Side-chain recognition between a minibinder and a NUDIX hydrolase

The target was a NUDIX hydrolase from Alphaproteobacteria, possibly a single domain of the protein. The site lay on its C-terminal helices and the neighbouring loops, and an 87-residue minibinder approached it mainly through helices 3 and 4. All structures and effects on binding were computed predictions, and none was measured.

Target sequence: MRLYPDRPWVGIGIVIHKDDDILLIKRAKPPYAGQWSLPGGAQDLGETIFQGAYREALEETNIKTTDHRLIDIVDSIHKDENDKIEYHYTLIEVSCLYKSGTLKAMDDASAAQWVPFTKIGNYGLRDETLRIITQSYLSRNASETEE

Starting binder sequence: SEESEEERRRRMEELKKEVREAVEEFAKEFEDEEEKEILREGLEKVLKEDPYLHTILELLKQAWTLDLPGKKKIIKKAFLDILEENQ

Predicted structure:
């Protein structure tokens, strides 16, 4: 339970690239049940951020990932009607590549889909999520050989 | 509160204007007229179809701000992909 926490929680968001597609999931649980977002979840005690990214991708989508890289750090802070901190995550956003596995929505995902990068805007993503996905896309494509 | 049909339409037109301006400004970075035409044709499709607007605007903003090596190649690729996608 992560509502009204005594401290910030560390969350991991994961941009998984398969060719030009990005993996999106539909959240099953509050606070954003029914909304599309990146795969991810809380960091477990005793694991590194990249180990957590690998684990969450596998748990939520059945996808094994590789080549994990840091994208950015995002503060996700939500206050209730009384200006109390209802929700506080420090989100570590991680870029990675599809390695293997057949996509299956599991755990906290009610649906999962490979989405062409150019069409991710059709999924009602938060502005910050769109920014992070775009940053990862640029990074992945900027490293390709010029020709 | 729920956004009215008119408010949504106005917001969409503002977004389209912003995207058009960004594409036109970025097109000045290209010297090849064929590449500029790809951007112009892609822009027409982007303006007709909702799924591309937010994505293209964000891509152009970041490519311009970061001035990454190969940014023109990346933007051209995104527009070619849009032009080749089924509706």
């Amino acid at each position: 339970m992560r509502l009204y926490p005594d401290r910030p929680w560390v969350g991991i968001g994961i941009v998984i690239h398969k060719d030009d597609d990005i993996l999106l999931i539909k959240r099953a649980k509050p606070p954003y049940a029914g909304q599309w977002s990146l795969p991810g979840g809380a960091q477990d005690l005793g694991e590194t951020i990249f180990q957590g990214a690998y684990r969450e991708a596998l748990e939520e989508t059945n996808i094994k990932t590789t080549d994990h890289r840091l994208i950015d750090i995002v503060d996700s802070i939500h206050k209730d009607e009384n200006d109390k901190i209802e929700y506080h995550y420090t989100l570590i956003e991680v870029s990675c590549l599809y390695k293997s596995g057949t996509l299956k929505a599991m755990d906290d995902a009610s649906a999962a889909q490979w989405v062409p990068f150019t069409k991710i805007g059709n999924y009602g993503l938060r502005d910050e999520t769109l920014r992070i996905i775009t940053q990862s896309y640029l990074s992945r494509n900027a490293s390709e050989t010029e020709e | 509160s729920e956004e009215s049909e008119e408010e949504r339409r106005r917001r969409m037109e503002e977004l389209k204007k912003e995207v058009r301006e960004a594409v036109e400004e970025f097109a000045k970075e290209f010297e090849d007229e064929e590449e500029k035409e790809i951007l112009r044709e892609g822009l027409e499709k982007v303006l007709k179809e909702d799924p591309y607007l937010h994505t293209i605007l964000e891509l152009l903003k970041q490519a311009w701000t970061l001035d990454l090596p190969g940014k023109k190649k990346i933007i051209k690729k995104a527009f070619l992909d849009i032009l080749e996608e089924n509706q």

Each mutant was made from the running best, initially the starting binder, and compared with it. Mutations were carried forward only where stated.

1. With Q62→A in helix 3, the binder's engagement with the target was predicted to be greatly impaired. Glutamine had hydrogen-bonded to the backbone of target R131 and Q135 and lain against T134, Q135 and L138. Alanine only grazed T134 and L138, and binder E58 and L59 also lost contacts. A methyl group was probably too short to span the gap.

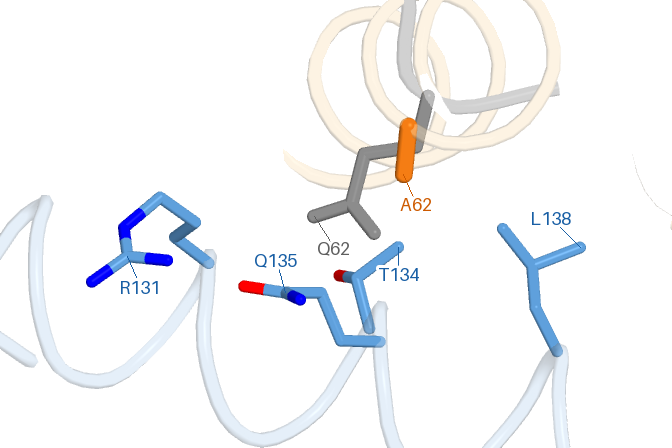
Binder Q62→A, with the old side chain gray, the new one orange, and target R131, T134, Q135 and L138 blue. Dashes in these pictures mark polar contacts in a single prediction; some don't hold up in repeat predictions, and the text doesn't count them.

2. I74→K with A78→G, both in helix 4, seemed to diminish predicted affinity sharply. Isoleucine had rested against target L138, N141 and A142, and alanine had brushed T118, but the mutant could not be placed reliably. A charge on a largely nonpolar patch, a helix loosened by glycine, or both may have been responsible.

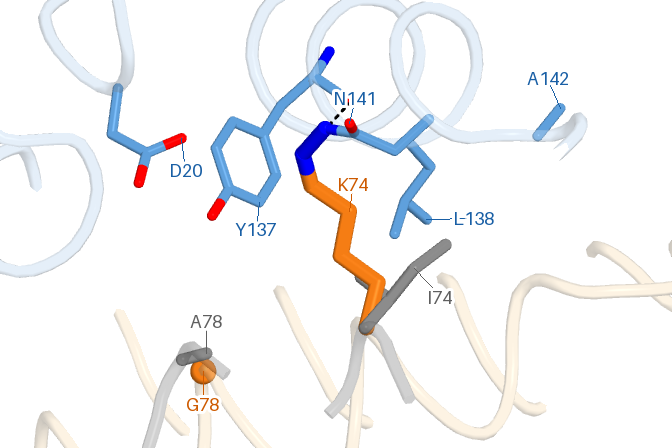
Binder I74→K and A78→G, with target D20, Y137, L138, N141 and A142.

3. The I74→W mutant was modelled as binding far less tightly than the running best. Its position on the target was uncertain, so no new contacts could be read. The indole ring was plausibly too large for the space isoleucine had filled beside target L138, N141 and A142.

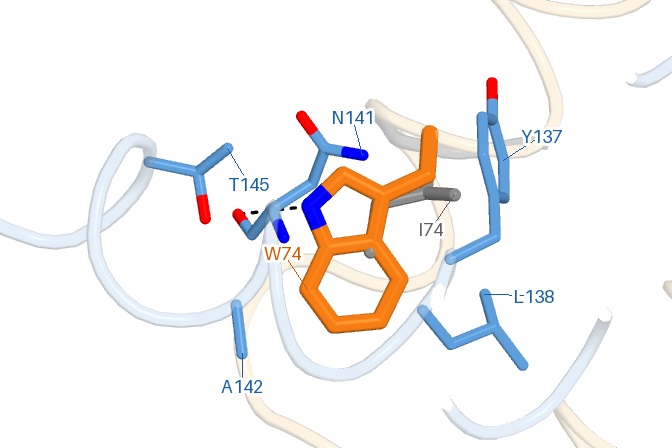
Binder I74→W, with target Y137, L138, N141 and A142.

4. When the binder took on L59→K in helix 3 and L68→Y in the following loop, its engagement was expected to be severely impaired. L59 had met target F117, T134, Y137 and L138, and L68 had also touched L138. No dependable arrangement emerged for the mutant. Burying lysine in this hydrophobic patch would probably be costly, although its effect could not be separated from the tyrosine's.

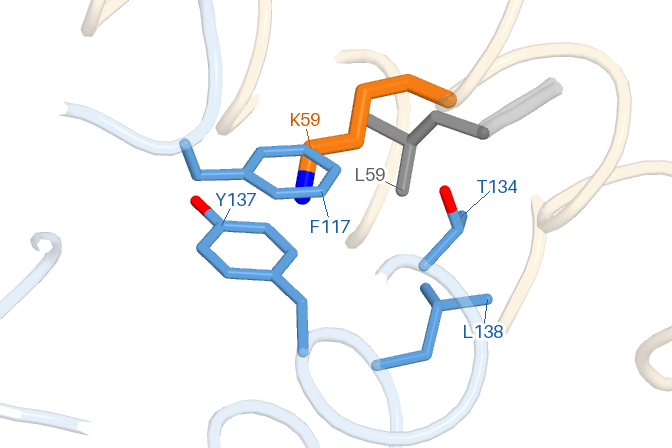
Binder L59→K, with the mutant laid onto the earlier design's pose beside target F117, T134, Y137 and L138.

5. I74→L appeared to diminish computed affinity. Leucine kept isoleucine's contacts with target N141 and A142 but lost L138. The two side chains have the same size and similar hydrophobicity, which suggested that shape mattered: isoleucine branches at the β-carbon, next to the backbone, and leucine one carbon further out.

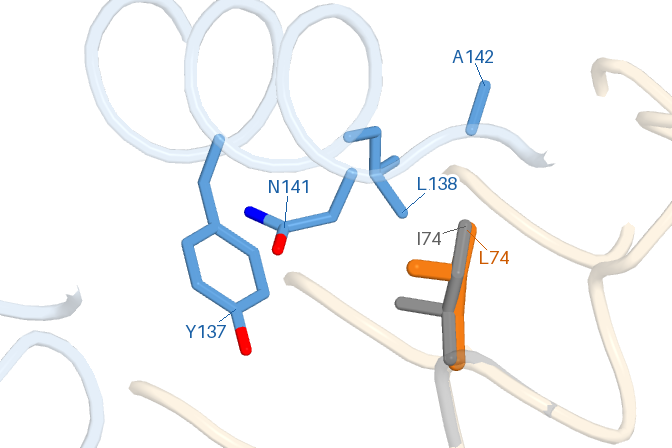
Binder I74→L, with target Y137, L138, N141 and A142.

6. The mutant carrying E58→M in helix 3 was predicted to bind more tightly, and it became the running best. Methionine met the same target residues as glutamate, L130, R131 and T134, and probably suited their aliphatic portions better than a carboxylate had. Binder H54 gained contact with target G121, and binder T55 a hydrogen bond to the T118 backbone. Binder Q62 now leaned on target R131, giving up its backbone hydrogen bonds and its contact with Q135.

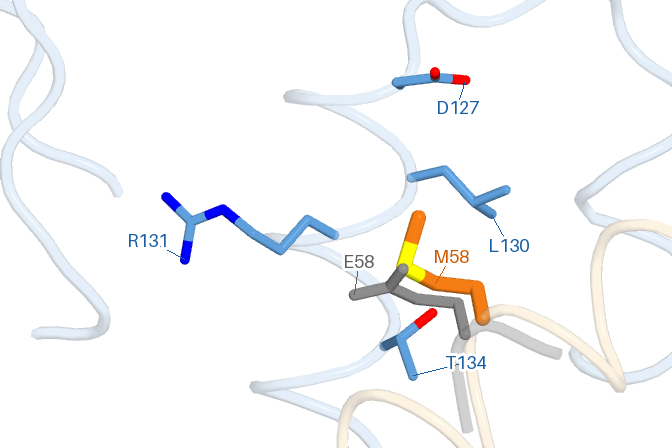
Binder E58→M, with target D127, L130, R131 and T134.

7. With K77→R in helix 4, engagement was predicted to be impaired. Lysine had formed a salt bridge with target D20, whereas arginine hydrogen-bonded to N141 instead. The charge was conserved, but the neutral partner apparently did not compensate for the lost ion pair.

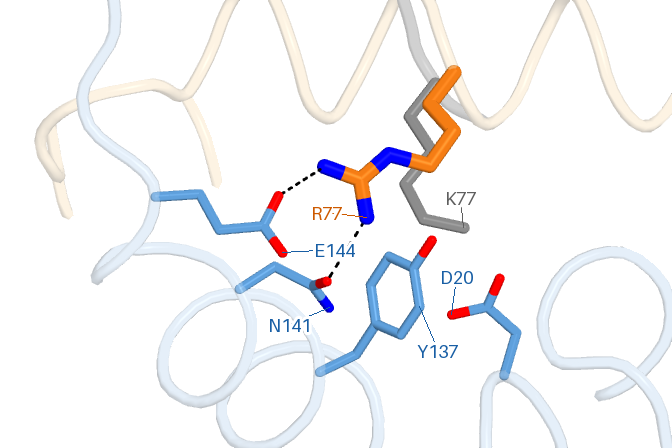
Binder K77→R, with target D20, Y137, N141 and E144.

8. P51→Q in helix 3 seemed to leave predicted affinity about intact. Proline had sat against target N122, while glutamine only skimmed T118, K119 and N122, and binder T55 gained contact with target I120. Close packing at position 51 appeared dispensable, but the running best kept its proline.

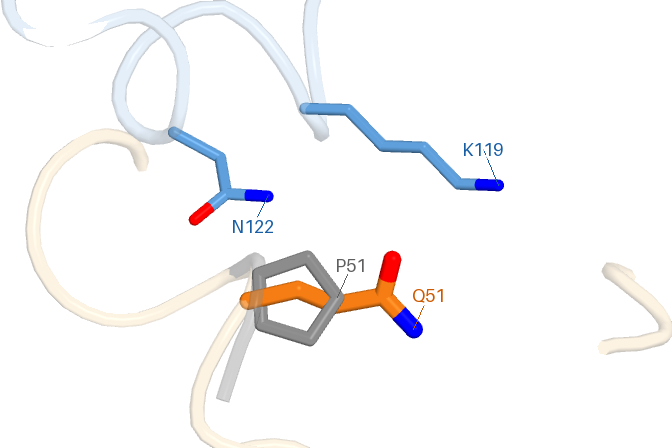
Binder P51→Q, with target K119 and N122.

9. The mutant combining T55→S in helix 3 with D81→H in helix 4 was computed to bind much less tightly. Threonine had touched target F117 and T118 and hydrogen-bonded to the backbone of T118, I120 and G121; serine kept only the interactions with T118. Histidine removed a negative charge near target D20 but found no lasting partner. Polar contacts gained by binder Q62, K77 and E85 did not compensate. Threonine's methyl group may have both packed and oriented its hydroxyl, though neither mutation was tested alone.

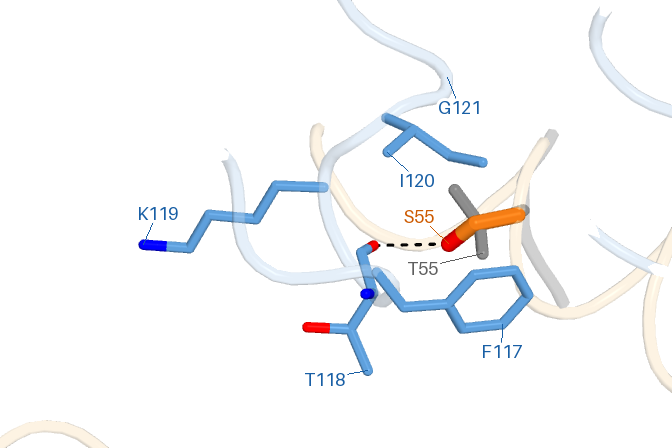
Binder T55→S, with target F117, T118, I120 and G121.

10. When the binder took on M58→Y, its engagement was expected to be greatly impaired. Tyrosine retained methionine's contacts with target L130, R131 and T134 and added a hydrogen bond to D127. However, binder H54 and L66 lost touch with target G121 and Q135, respectively, and binder Q62 rearranged its contacts. The rigid ring may have shifted the seating of helix 3 where flexible methionine had adapted.

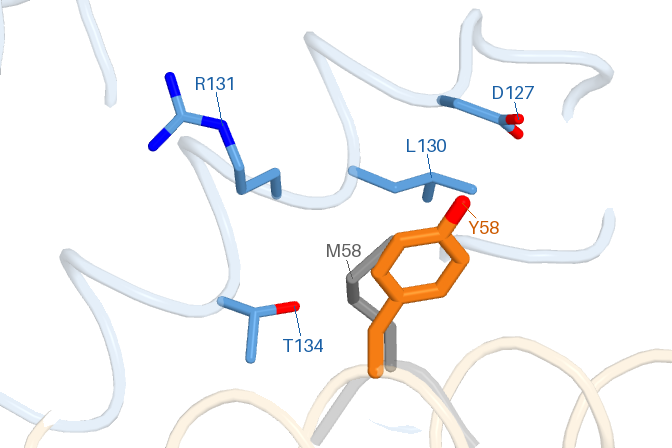
Binder M58→Y, with target D127, L130, R131 and T134.

11. Y52→F in helix 3, together with E85→S in the C-terminal tail, seemed to diminish modelled affinity markedly. Phenylalanine lay against target T118 and K119 as tyrosine had, while serine lost glutamate's hydrogen bond to T118 and scarcely reached K119. Binder H54 and L66 also lost contacts. The missing hydrogen bond was a plausible cause, but a role for the tyrosine hydroxyl could not be excluded.

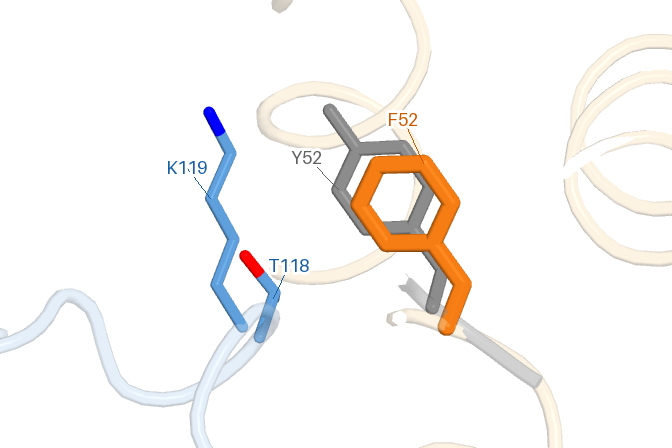
Binder Y52→F, with target T118 and K119.

12. The mutant with K73→R and D81→L, both in helix 4, was predicted to bind more tightly, and both mutations were carried forward. Lysine had only brushed target E146 and E147, whereas arginine hydrogen-bonded to the backbone of N141. Leucine replaced an aspartate close to the like-charged target D20 and settled against D20 and T118. Binder K77 also gained a hydrogen bond to target N141, while binder L59 lost contact with Y137. Relief of repulsion, added packing and the new bonds could each have contributed.

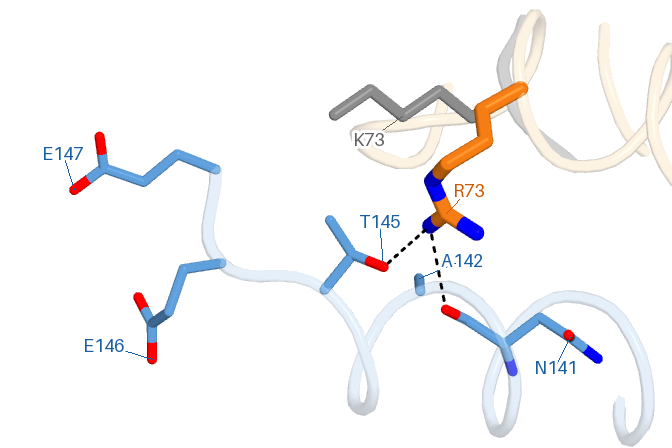
Binder K73→R, with target N141, A142, E146 and E147.

13. With A78→V, engagement was predicted to be enhanced, and this mutant became the running best. Alanine had hardly reached target T118, while valine met the aromatic residues F117 and Y137. Contacts elsewhere were unchanged, so the added methyl groups probably filled a hydrophobic gap without disturbing their neighbours.

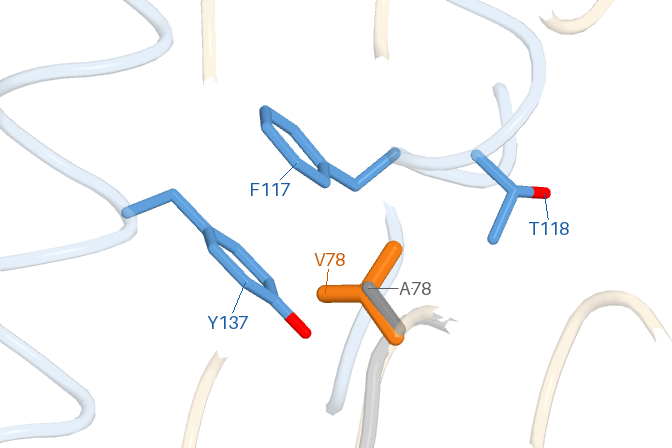
Binder A78→V, with target F117, T118 and Y137.

14. V78→L appeared to diminish computed affinity greatly. Leucine still met target F117 and Y137, but on helix 3 binder P51 lost contact with target K119, H54 with G121, and T55 its hydrogen bond to the T118 backbone. The longer side chain probably overfilled the gap and pushed that part of the binder away.

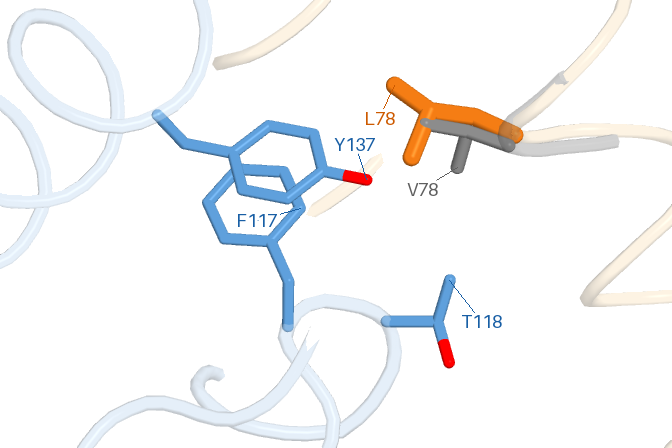
Binder V78→L, with target F117, T118 and Y137.

15. The Q62→E mutant was modelled as binding about as tightly as the running best, which kept glutamine. Both side chains lay along target R131 and T134, and glutamate formed no salt bridge with the arginine. Taken with the alanine mutant, this suggested that reach and packing mattered more here than charge.

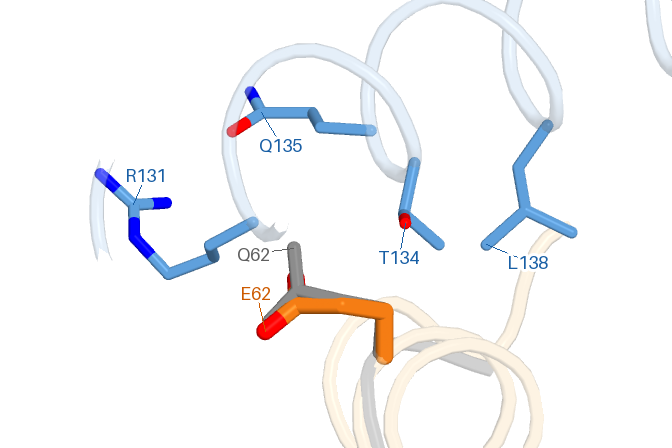
Binder Q62→E, with target R131, T134, Q135 and L138.

16. When the binder took on T55→M, its engagement was expected to be impaired. Methionine touched target F117, T118 and I120 but had no hydroxyl to maintain the hydrogen bonds to the backbone of T118, I120 and G121. Binder Y52 and H54 also lost contact with target K119 and G121, respectively. Nonpolar bulk seemed a poor substitute where the target's backbone offered polar partners.

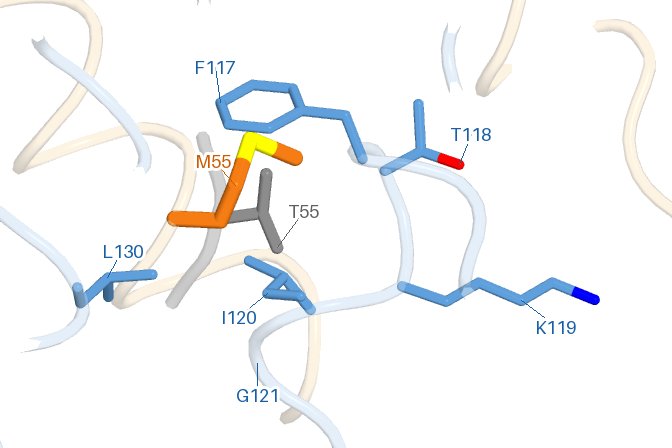
Binder T55→M, with target F117, T118, I120 and G121.

17. I74→V seemed to leave predicted affinity essentially intact, and the running best kept isoleucine. Valine preserved the contacts with target L138, N141 and A142 and added Y137, while binder R73 gained a hydrogen bond to the A142 backbone. Since valine shares the β-branch that leucine, lysine and tryptophan lack, the result supported a preference for that shape.

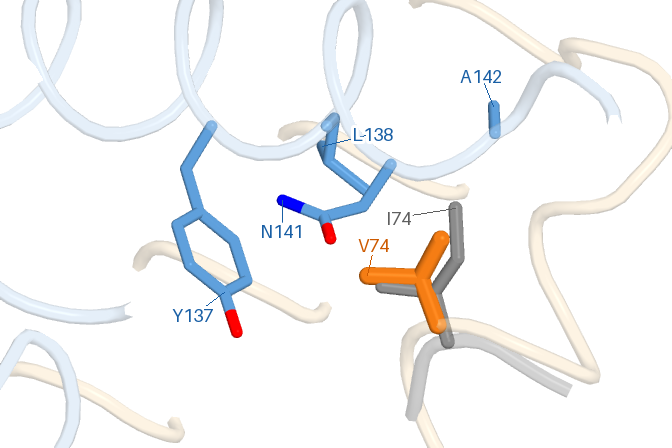
Binder I74→V, with target Y137, L138, N141 and A142.

The best design overall was mutant 13, which carried E58→M, K73→R, A78→V and D81→L. It was predicted to bind far better than the starting binder, and its interface was modelled with confidence.

Final binder sequence: SEESEEERRRRMEELKKEVREAVEEFAKEFEDEEEKEILREGLEKVLKEDPYLHTILMLLKQAWTLDLPGKKRIIKKVFLLILEENQ

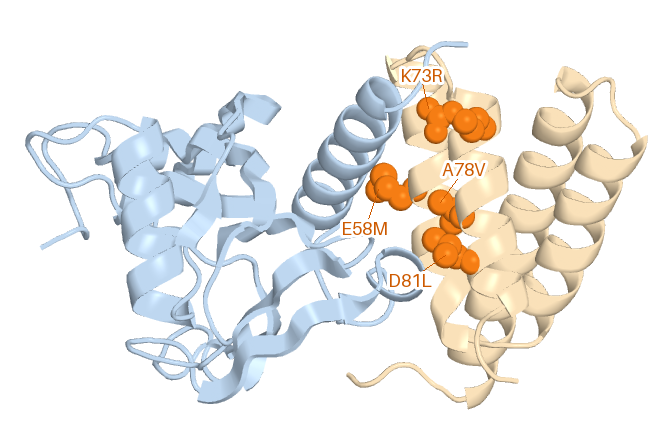
The final complex, with the target pale blue, the binder pale orange, and the side chains that differ from the start as orange spheres.

The predictions favored closely fitted nonpolar side chains across the target surface formed by F117, L130, T134, Y137 and L138. On the binder, this meant flexible methionine at 58, β-branched isoleucine or valine at 74, and valine at 78, where alanine seemed too small and leucine too large. Leucines at 59 and 68 belonged to the same patch, though they were only changed together.

Around this core, the favored binder had threonine at 55 to bond with the target backbone, glutamine or glutamate at 62 to reach target R131 and T134, and lysine at 77 to pair with target D20. Evidence from double mutants also supported arginine at 73 with leucine at 81, and retaining tyrosine at 52 with glutamate at 85. Position 51 tolerated glutamine. The predictions argued against aromatic bulk at 58 or 74, leucine at 74 or 78, truncation at 62, loss of the hydroxyl at 55, arginine at 77 and, less certainly, an acidic residue facing target D20.